# A nanobody against a NifU N-terminal domain protein

The target is a NIF system FeS cluster assembly NifU N-terminal domain-containing protein from Nevskiaceae.

Target sequence: MSAPNAYGYPGPIWARFSAPTHVGDLDRPQGRLLLVEVGSPSAKSLLRLQLDLVDGGVAAARFKAYGCPTTIAVGEWLAAWLEHNTVARWPDLHAMQIREALEIPDDRAHCALMGEDAVRALHQQVAA

Starting nanobody, numbered sequentially along the chain: QVQLQESGGGLVQAGGSLRLSCKASGIIVSEYMMTWYRQAPGKERELVALILPDGETETVDSVKGRFTISRDNVQNTVYLEMNNLKPEDTAVYYCNALDQLTWRGYWGQGTQVTVSS

Predicted starting complex, target first:
């Protein structure tokens, strides 16, 4: 766990906000493309995820986010998490895991809930 | 062509005030996450304050209560009102614009703020 940096954000949030590596769109997915959006710009936050699903694993994940730096950090964390966790593990992800991993303060807890909502929506697409 | 031009910097005594401006052309500031950063000599660039398209703002703890970010959509300009300035506020201040939907961003060239004791 890290103390907030000089910028007033926890280290895990700042690292992901300042230098995300999973932002953008997928280029030529090889398996089943999954796409989810939660929120909207009019709701002052939006998280979109794209996944290339191959045999129950995520070959690549990308996100776009509209909102505060914490929303962006959640998108980056979740895209990376999905690339390292098979569909079987998705029901085990809850907002508290995201909050703990990113050290999200109480007044930004909604950002972690958006992440949980996104994974639940993705899981529903896989079950269909 | 997108340009962000910062102005309003200068030399000021501790306890004084300055207002920085970031005038934009080629973008509409209300469609972007607009951020002020600063960089002191020998230090890494740090976030100071930001304003989201919806008008909500964030300000880092070290300047909370002293600095205020705002936006004038008619003049297409973002401001940083800096009050009760301290020597540790001495830095080059940069304006940044980020389109969160496309992840395209732009930087200004910076304006120097020097706070003497």

All structures and outcomes here are computed rather than measured, so treat them as informed guesses.

## The CDR2 and CDR3 contacts

Q: Are the mutations L52→I + Q100→M likely to make the binder stickier?

A: No, it is predicted to be less sticky, and the starting design remains the incumbent. Originally, L52 in CDR2 rests against target G67, while Q100 in CDR3 touches target Y66 and hydrogen-bonds to the backbone of target G67. The variant cannot be placed reliably, so neither mutation can be singled out.

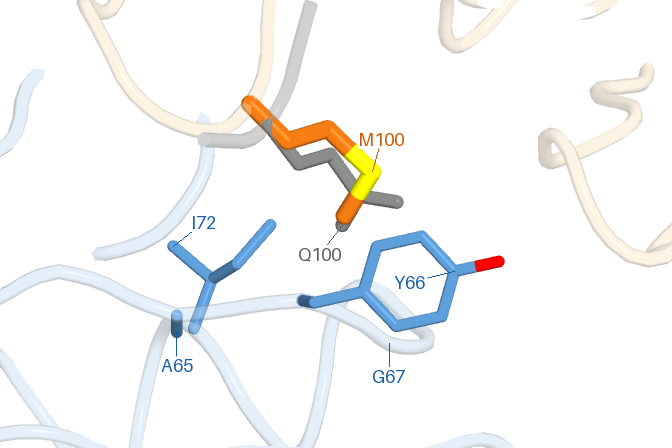
Q100→M near target Y66, G67 and I72, with the old side chain gray, the new one orange and target residues blue. Each close-up shows one of several predicted models, with close polar atoms joined by dashes; the description keeps to bonds found in a majority of the models.

Q: Should I prioritize E58→I when choosing which binders to make?

A: Yes, predicted binding rises, and this becomes the incumbent. In CDR2, E58 gives up a salt bridge with target R108, and isoleucine settles against target Y9, W14 and P69. Burying a nonpolar group among these rings is probably worth more than the charge pair. The binder also shifts: its L50 moves from target P69 to F17, and its W103 leaves target P20.

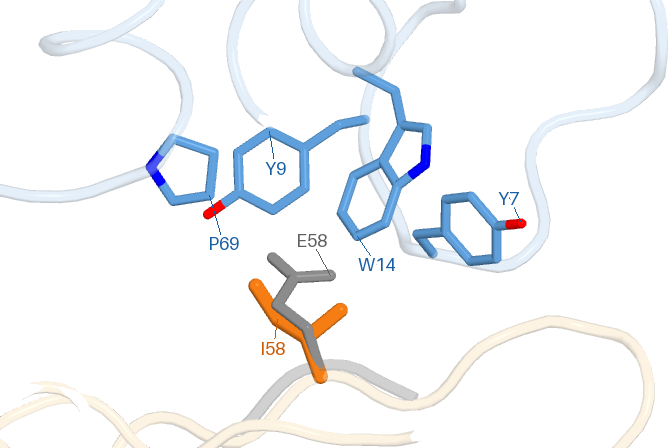
E58→I near target Y7, Y9, W14 and P69, with the old binder laid onto the new pose.

Q: Weaker or stronger: the binder with Q100→M + T102→E?

A: Much stronger in the prediction, and both mutations carry forward. M100 loses glutamine's hydrogen bond to target G67 but reaches target I72, a suitably nonpolar partner. E102 replaces a backbone hydrogen bond to target K64 with a salt bridge, despite the like charge of target D25 nearby. The binder's framework also gains backbone hydrogen bonds, from L47 to target Y7 and from D61 to target A6. The credit cannot be divided, but methionine at 100 can evidently be accommodated.

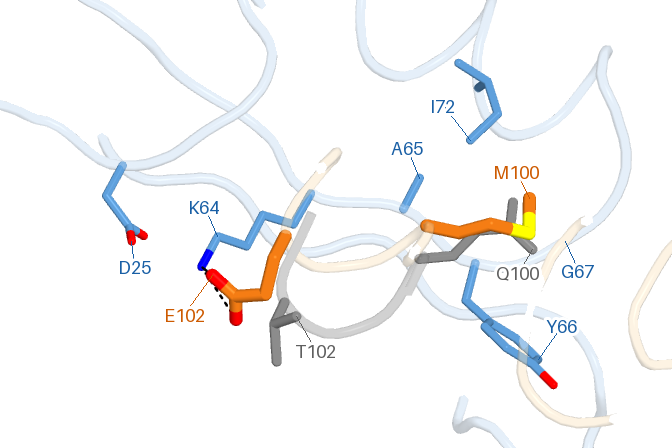
Q100→M + T102→E near target D25, K64, G67 and I72.

Q: How does L52→T + I58→V rate as a modification?

A: Most likely beneficial to predicted binding, and the pair enters the incumbent. L52 only grazed target G67, C68 and P69, whereas the smaller T52 sits against C68. V58 keeps target Y7, Y9 and W14 while releasing P69, and binder E56 gains a hydrogen bond to target Y9. Two shorter side chains may let CDR2 seat better, though neither is tested alone here.

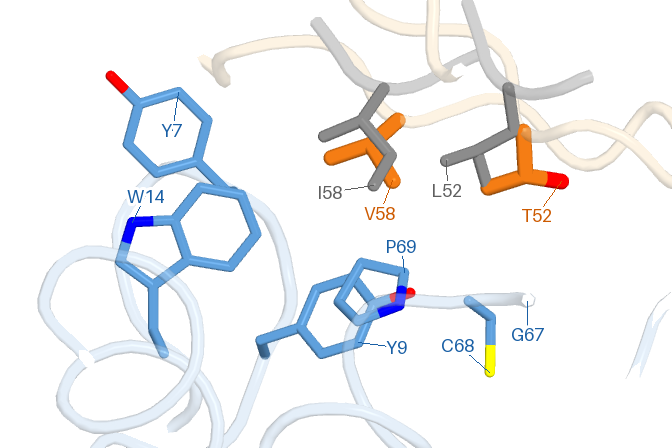
L52→T + I58→V near target Y7, Y9, W14 and C68.

Q: Is E102→Y likely to make the binder stickier?

A: No, it is predicted to be far less sticky, so E102 stays. The salt bridge to target K64 gives way to a glancing contact. Binder L47 also loses its hydrogen bond to target Y7, and new contacts from S30 and M33 in CDR1 do not compensate. This single mutation suggests that the charge pair matters.

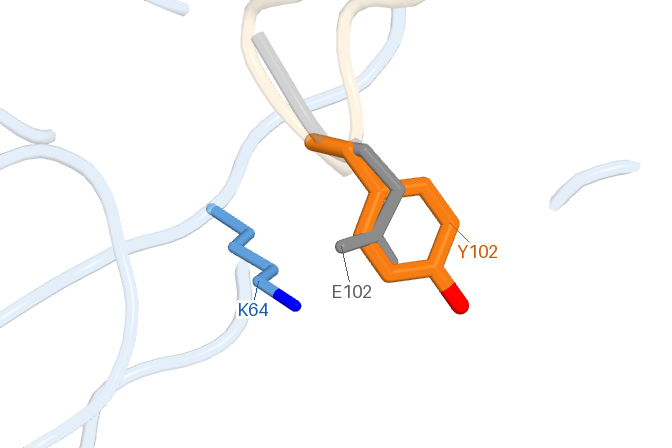
E102→Y beside target K64.

Q: Should I prioritize T52→V?

A: No, predicted binding falls sharply, and T52 stays. Threonine lies against target C68, but valine merely brushes target G67 and P69. The two side chains are nearly the same shape, which points to the hydroxyl as useful, although no hydrogen bond from it is seen to explain the difference.

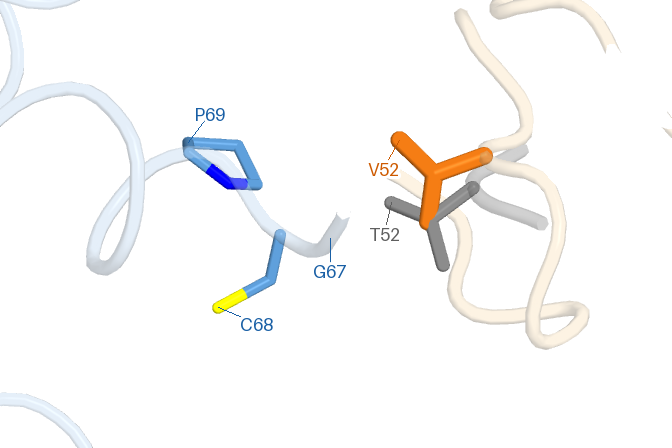
T52→V near target G67, C68 and P69.

Q: Weaker or stronger: the binder with V58→I + W103→R?

A: Much weaker in the model, so the incumbent holds. W103 in CDR3 covers target P20, V23 and I72, while arginine reaches only target G24. Of valine's three aromatic partners, I58 keeps just target Y9. Since isoleucine served well at 58 earlier, uncovering the nonpolar patch under W103 is the likelier cause.

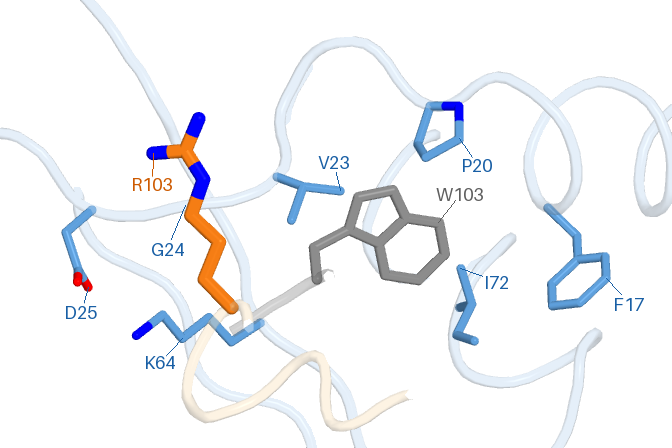
W103→R near target P20, V23, G24 and I72.

Q: How does T52→E + P53→Y rate?

A: Most likely very harmful to predicted binding, and it is dropped. In the incumbent, T52 meets target C68 and P53 meets target Y66. The variant has no dependable placement. Added charge and bulk could crowd this part of CDR2, but no contacts are available to confirm it.

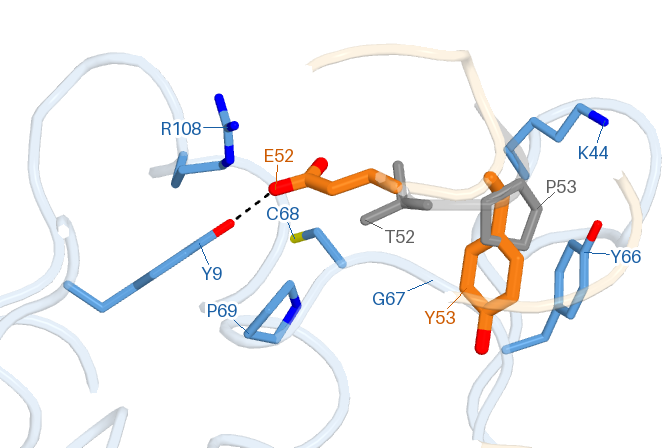
T52→E + P53→Y near target Y66, G67, C68 and P69.

## Around the target's K64–Y66 strand and aromatic patch

Q: Is T59→A + L101→E likely to make the binder stickier?

A: No, the prediction is far less sticky, and neither mutation is kept. Binder position 59 hardly reaches the target with either side chain. In CDR3, L101 leans on target Y66, whereas E101 forms a salt bridge and a backbone hydrogen bond with target K64. That lysine already has a partner in the incumbent's E102, so a second acid may add little. Meanwhile, binder L47 loses its hydrogen bond to target Y7, and binder V60 leaves target A6.

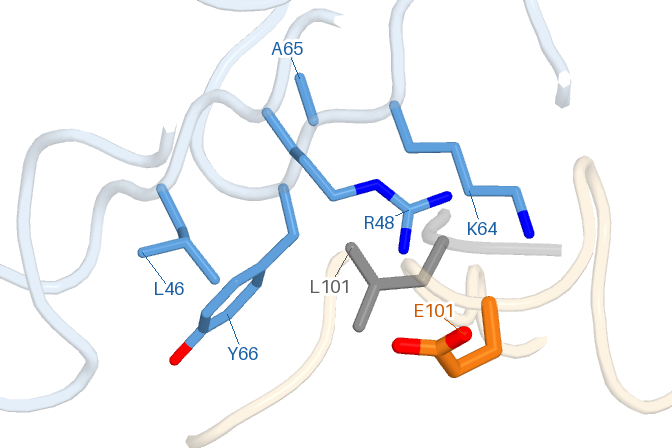
L101→E near target K64, A65 and Y66.

Q: Should I prioritize V58→L + L101→F?

A: No, expected binding drops steeply, and the incumbent stands. L58 touches the same target Y7, Y9 and W14 as valine, but binder E56 loses its hydrogen bond to target Y9. F101 moves from target Y66 to L46 and K64. Both replacements at 101 give up Y66, which hints that this contact matters, though each comes with a second mutation.

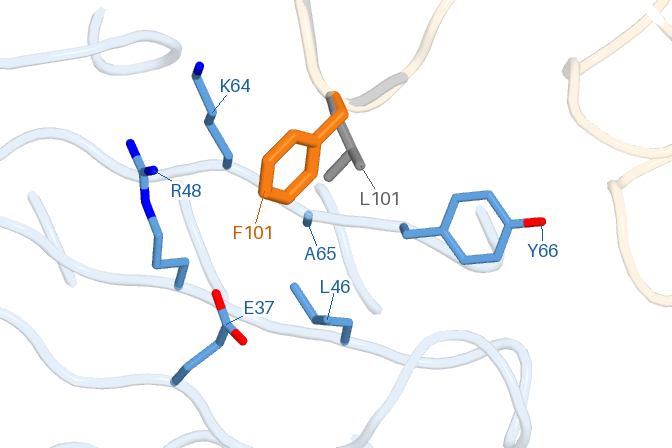
L101→F near target L46, K64 and Y66.

Q: Weaker or stronger: the binder with L50→D?

A: Much weaker by prediction, so L50 stays. This CDR2 leucine lies against target F17, and with aspartate the model finds no convincing way to dock the binder. A carboxylate is costly to strip of water, and a phenyl ring probably offers little in return.

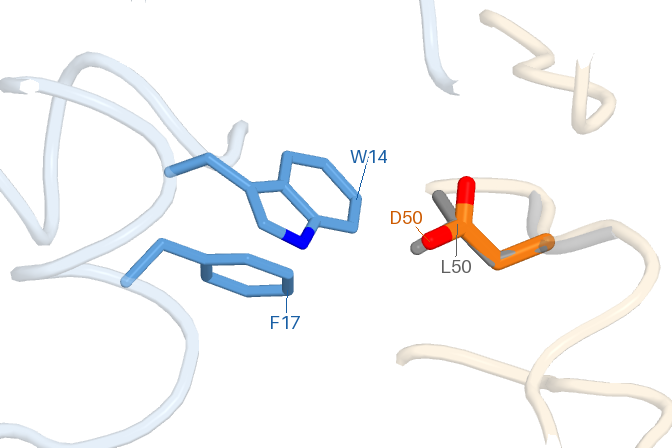
L50→D near target W14 and F17, with the variant laid onto the earlier design's pose.

## The CDR2 turn and CDR1 beside target Y66

Q: How does P53→L rate?

A: Most likely very harmful to predicted binding, and P53 stays. Leucine keeps proline's contact with target Y66 and adds target K44 and G67. However, binder D54 loses target K44, and binder V60 loses target A6. Proline restricts the backbone and may hold the turn in a shape that matters more than extra contacts.

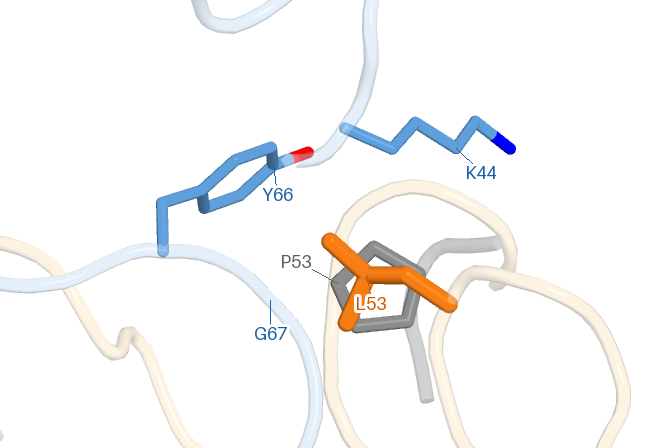
P53→L near target K44, Y66 and G67.

Q: Is P53→V + T59→V likely to make the binder stickier?

A: No, it is modelled as far less sticky and is set aside. V53 reaches target K44, Y66 and G67, as leucine did. V59 stays at the fringe of target A6 and Y7, like the threonine it replaces, while binder V58 loses target W14. The result fits a need for proline at 53, though the mutation at 59 may contribute.

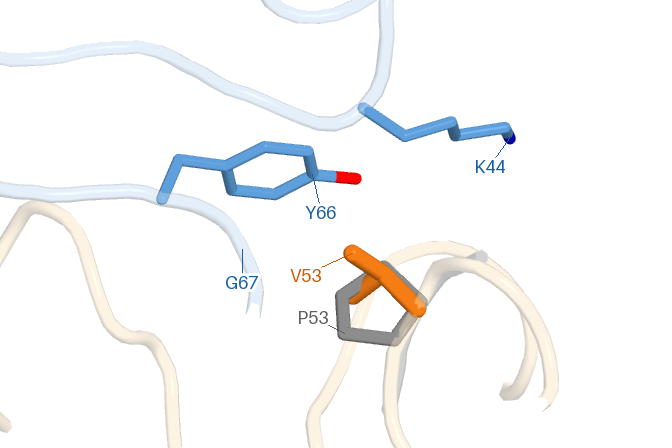
P53→V near target K44, Y66 and G67.

Q: Should I prioritize E31→M + T52→L?

A: No, computed binding falls a long way, and the incumbent is retained. E31 in CDR1 has a backbone hydrogen bond with target Y66, whereas M31 makes no consistent contact. L52 touches target C68 and adds P69, but binder M100 loses target G67 and binder L47 loses its hydrogen bond to target Y7. Either mutation could be responsible.

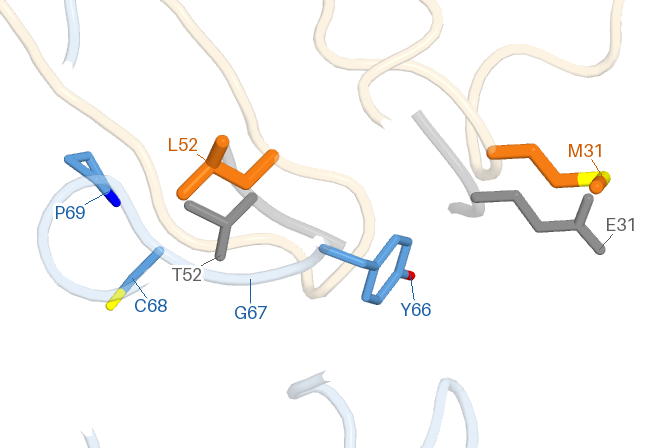
E31→M + T52→L near target Y66, C68 and P69.

Q: Weaker or stronger: the binder with E31→D + W103→N?

A: Much weaker in the prediction, and both mutations are discarded. The variant yields no trustworthy complex. Aspartate keeps the charge at 31 with less reach, while asparagine is presumably too small and polar to cover target P20, V23 and I72 as tryptophan does. This agrees with the arginine step, but W103 is never mutated alone.

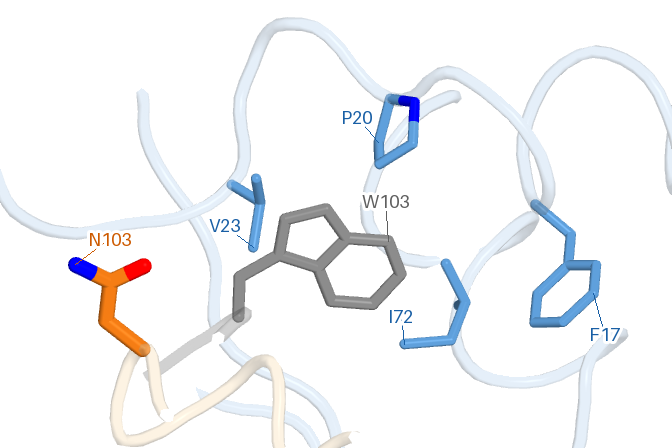
E31→D + W103→N is shown at position 103 only, near target P20, V23 and I72, with the variant laid onto the earlier design's pose.

## What the target wants

The best design comes from step 4 and carries L52→T + E58→V + Q100→M + T102→E. It is predicted to bind far better than the start, with a confidently modelled interface.

Its sequence: QVQLQESGGGLVQAGGSLRLSCKASGIIVSEYMMTWYRQAPGKERELVALITPDGETVTVDSVKGRFTISRDNVQNTVYLEMNNLKPEDTAVYYCNALDMLEWRGYWGQGTQVTVSS

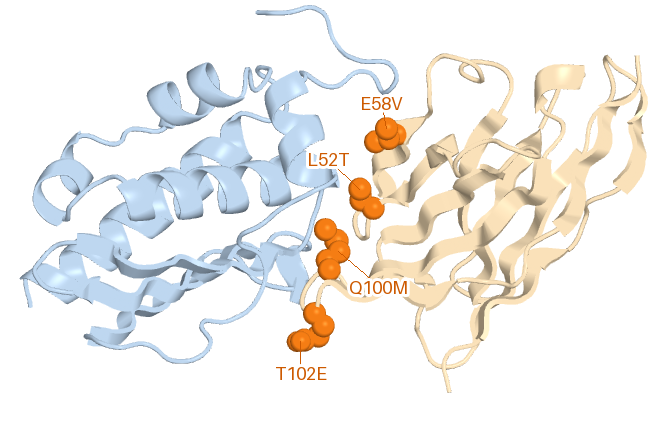
The whole final complex, with the target pale blue, the binder pale orange and side chains that differ from the start as orange spheres.

The predictions favor nonpolar binder side chains over the target's nonpolar patches: compact V58 against Y7, Y9 and W14, L50 against F17, M100 against I72, and broad W103 across P20, V23 and I72. They also favor threonine at binder 52 beside target C68, proline at 53 and leucine at 101 against target Y66, and glutamate at 102 opposite target K64. Supporting hydrogen bonds join binder E31, L47, E56 and D61 to target Y66, Y7, Y9 and A6, respectively.

Single mutations argue against a charge at binder 50, valine at 52, leucine at 53 and giving up the acid at 102. Paired mutations argue, less firmly, against polar replacements for W103 and against changing E31 or L101. Extra local contacts are a poor guide here, since several variants that gain them lose others across the interface and are predicted to bind much more weakly.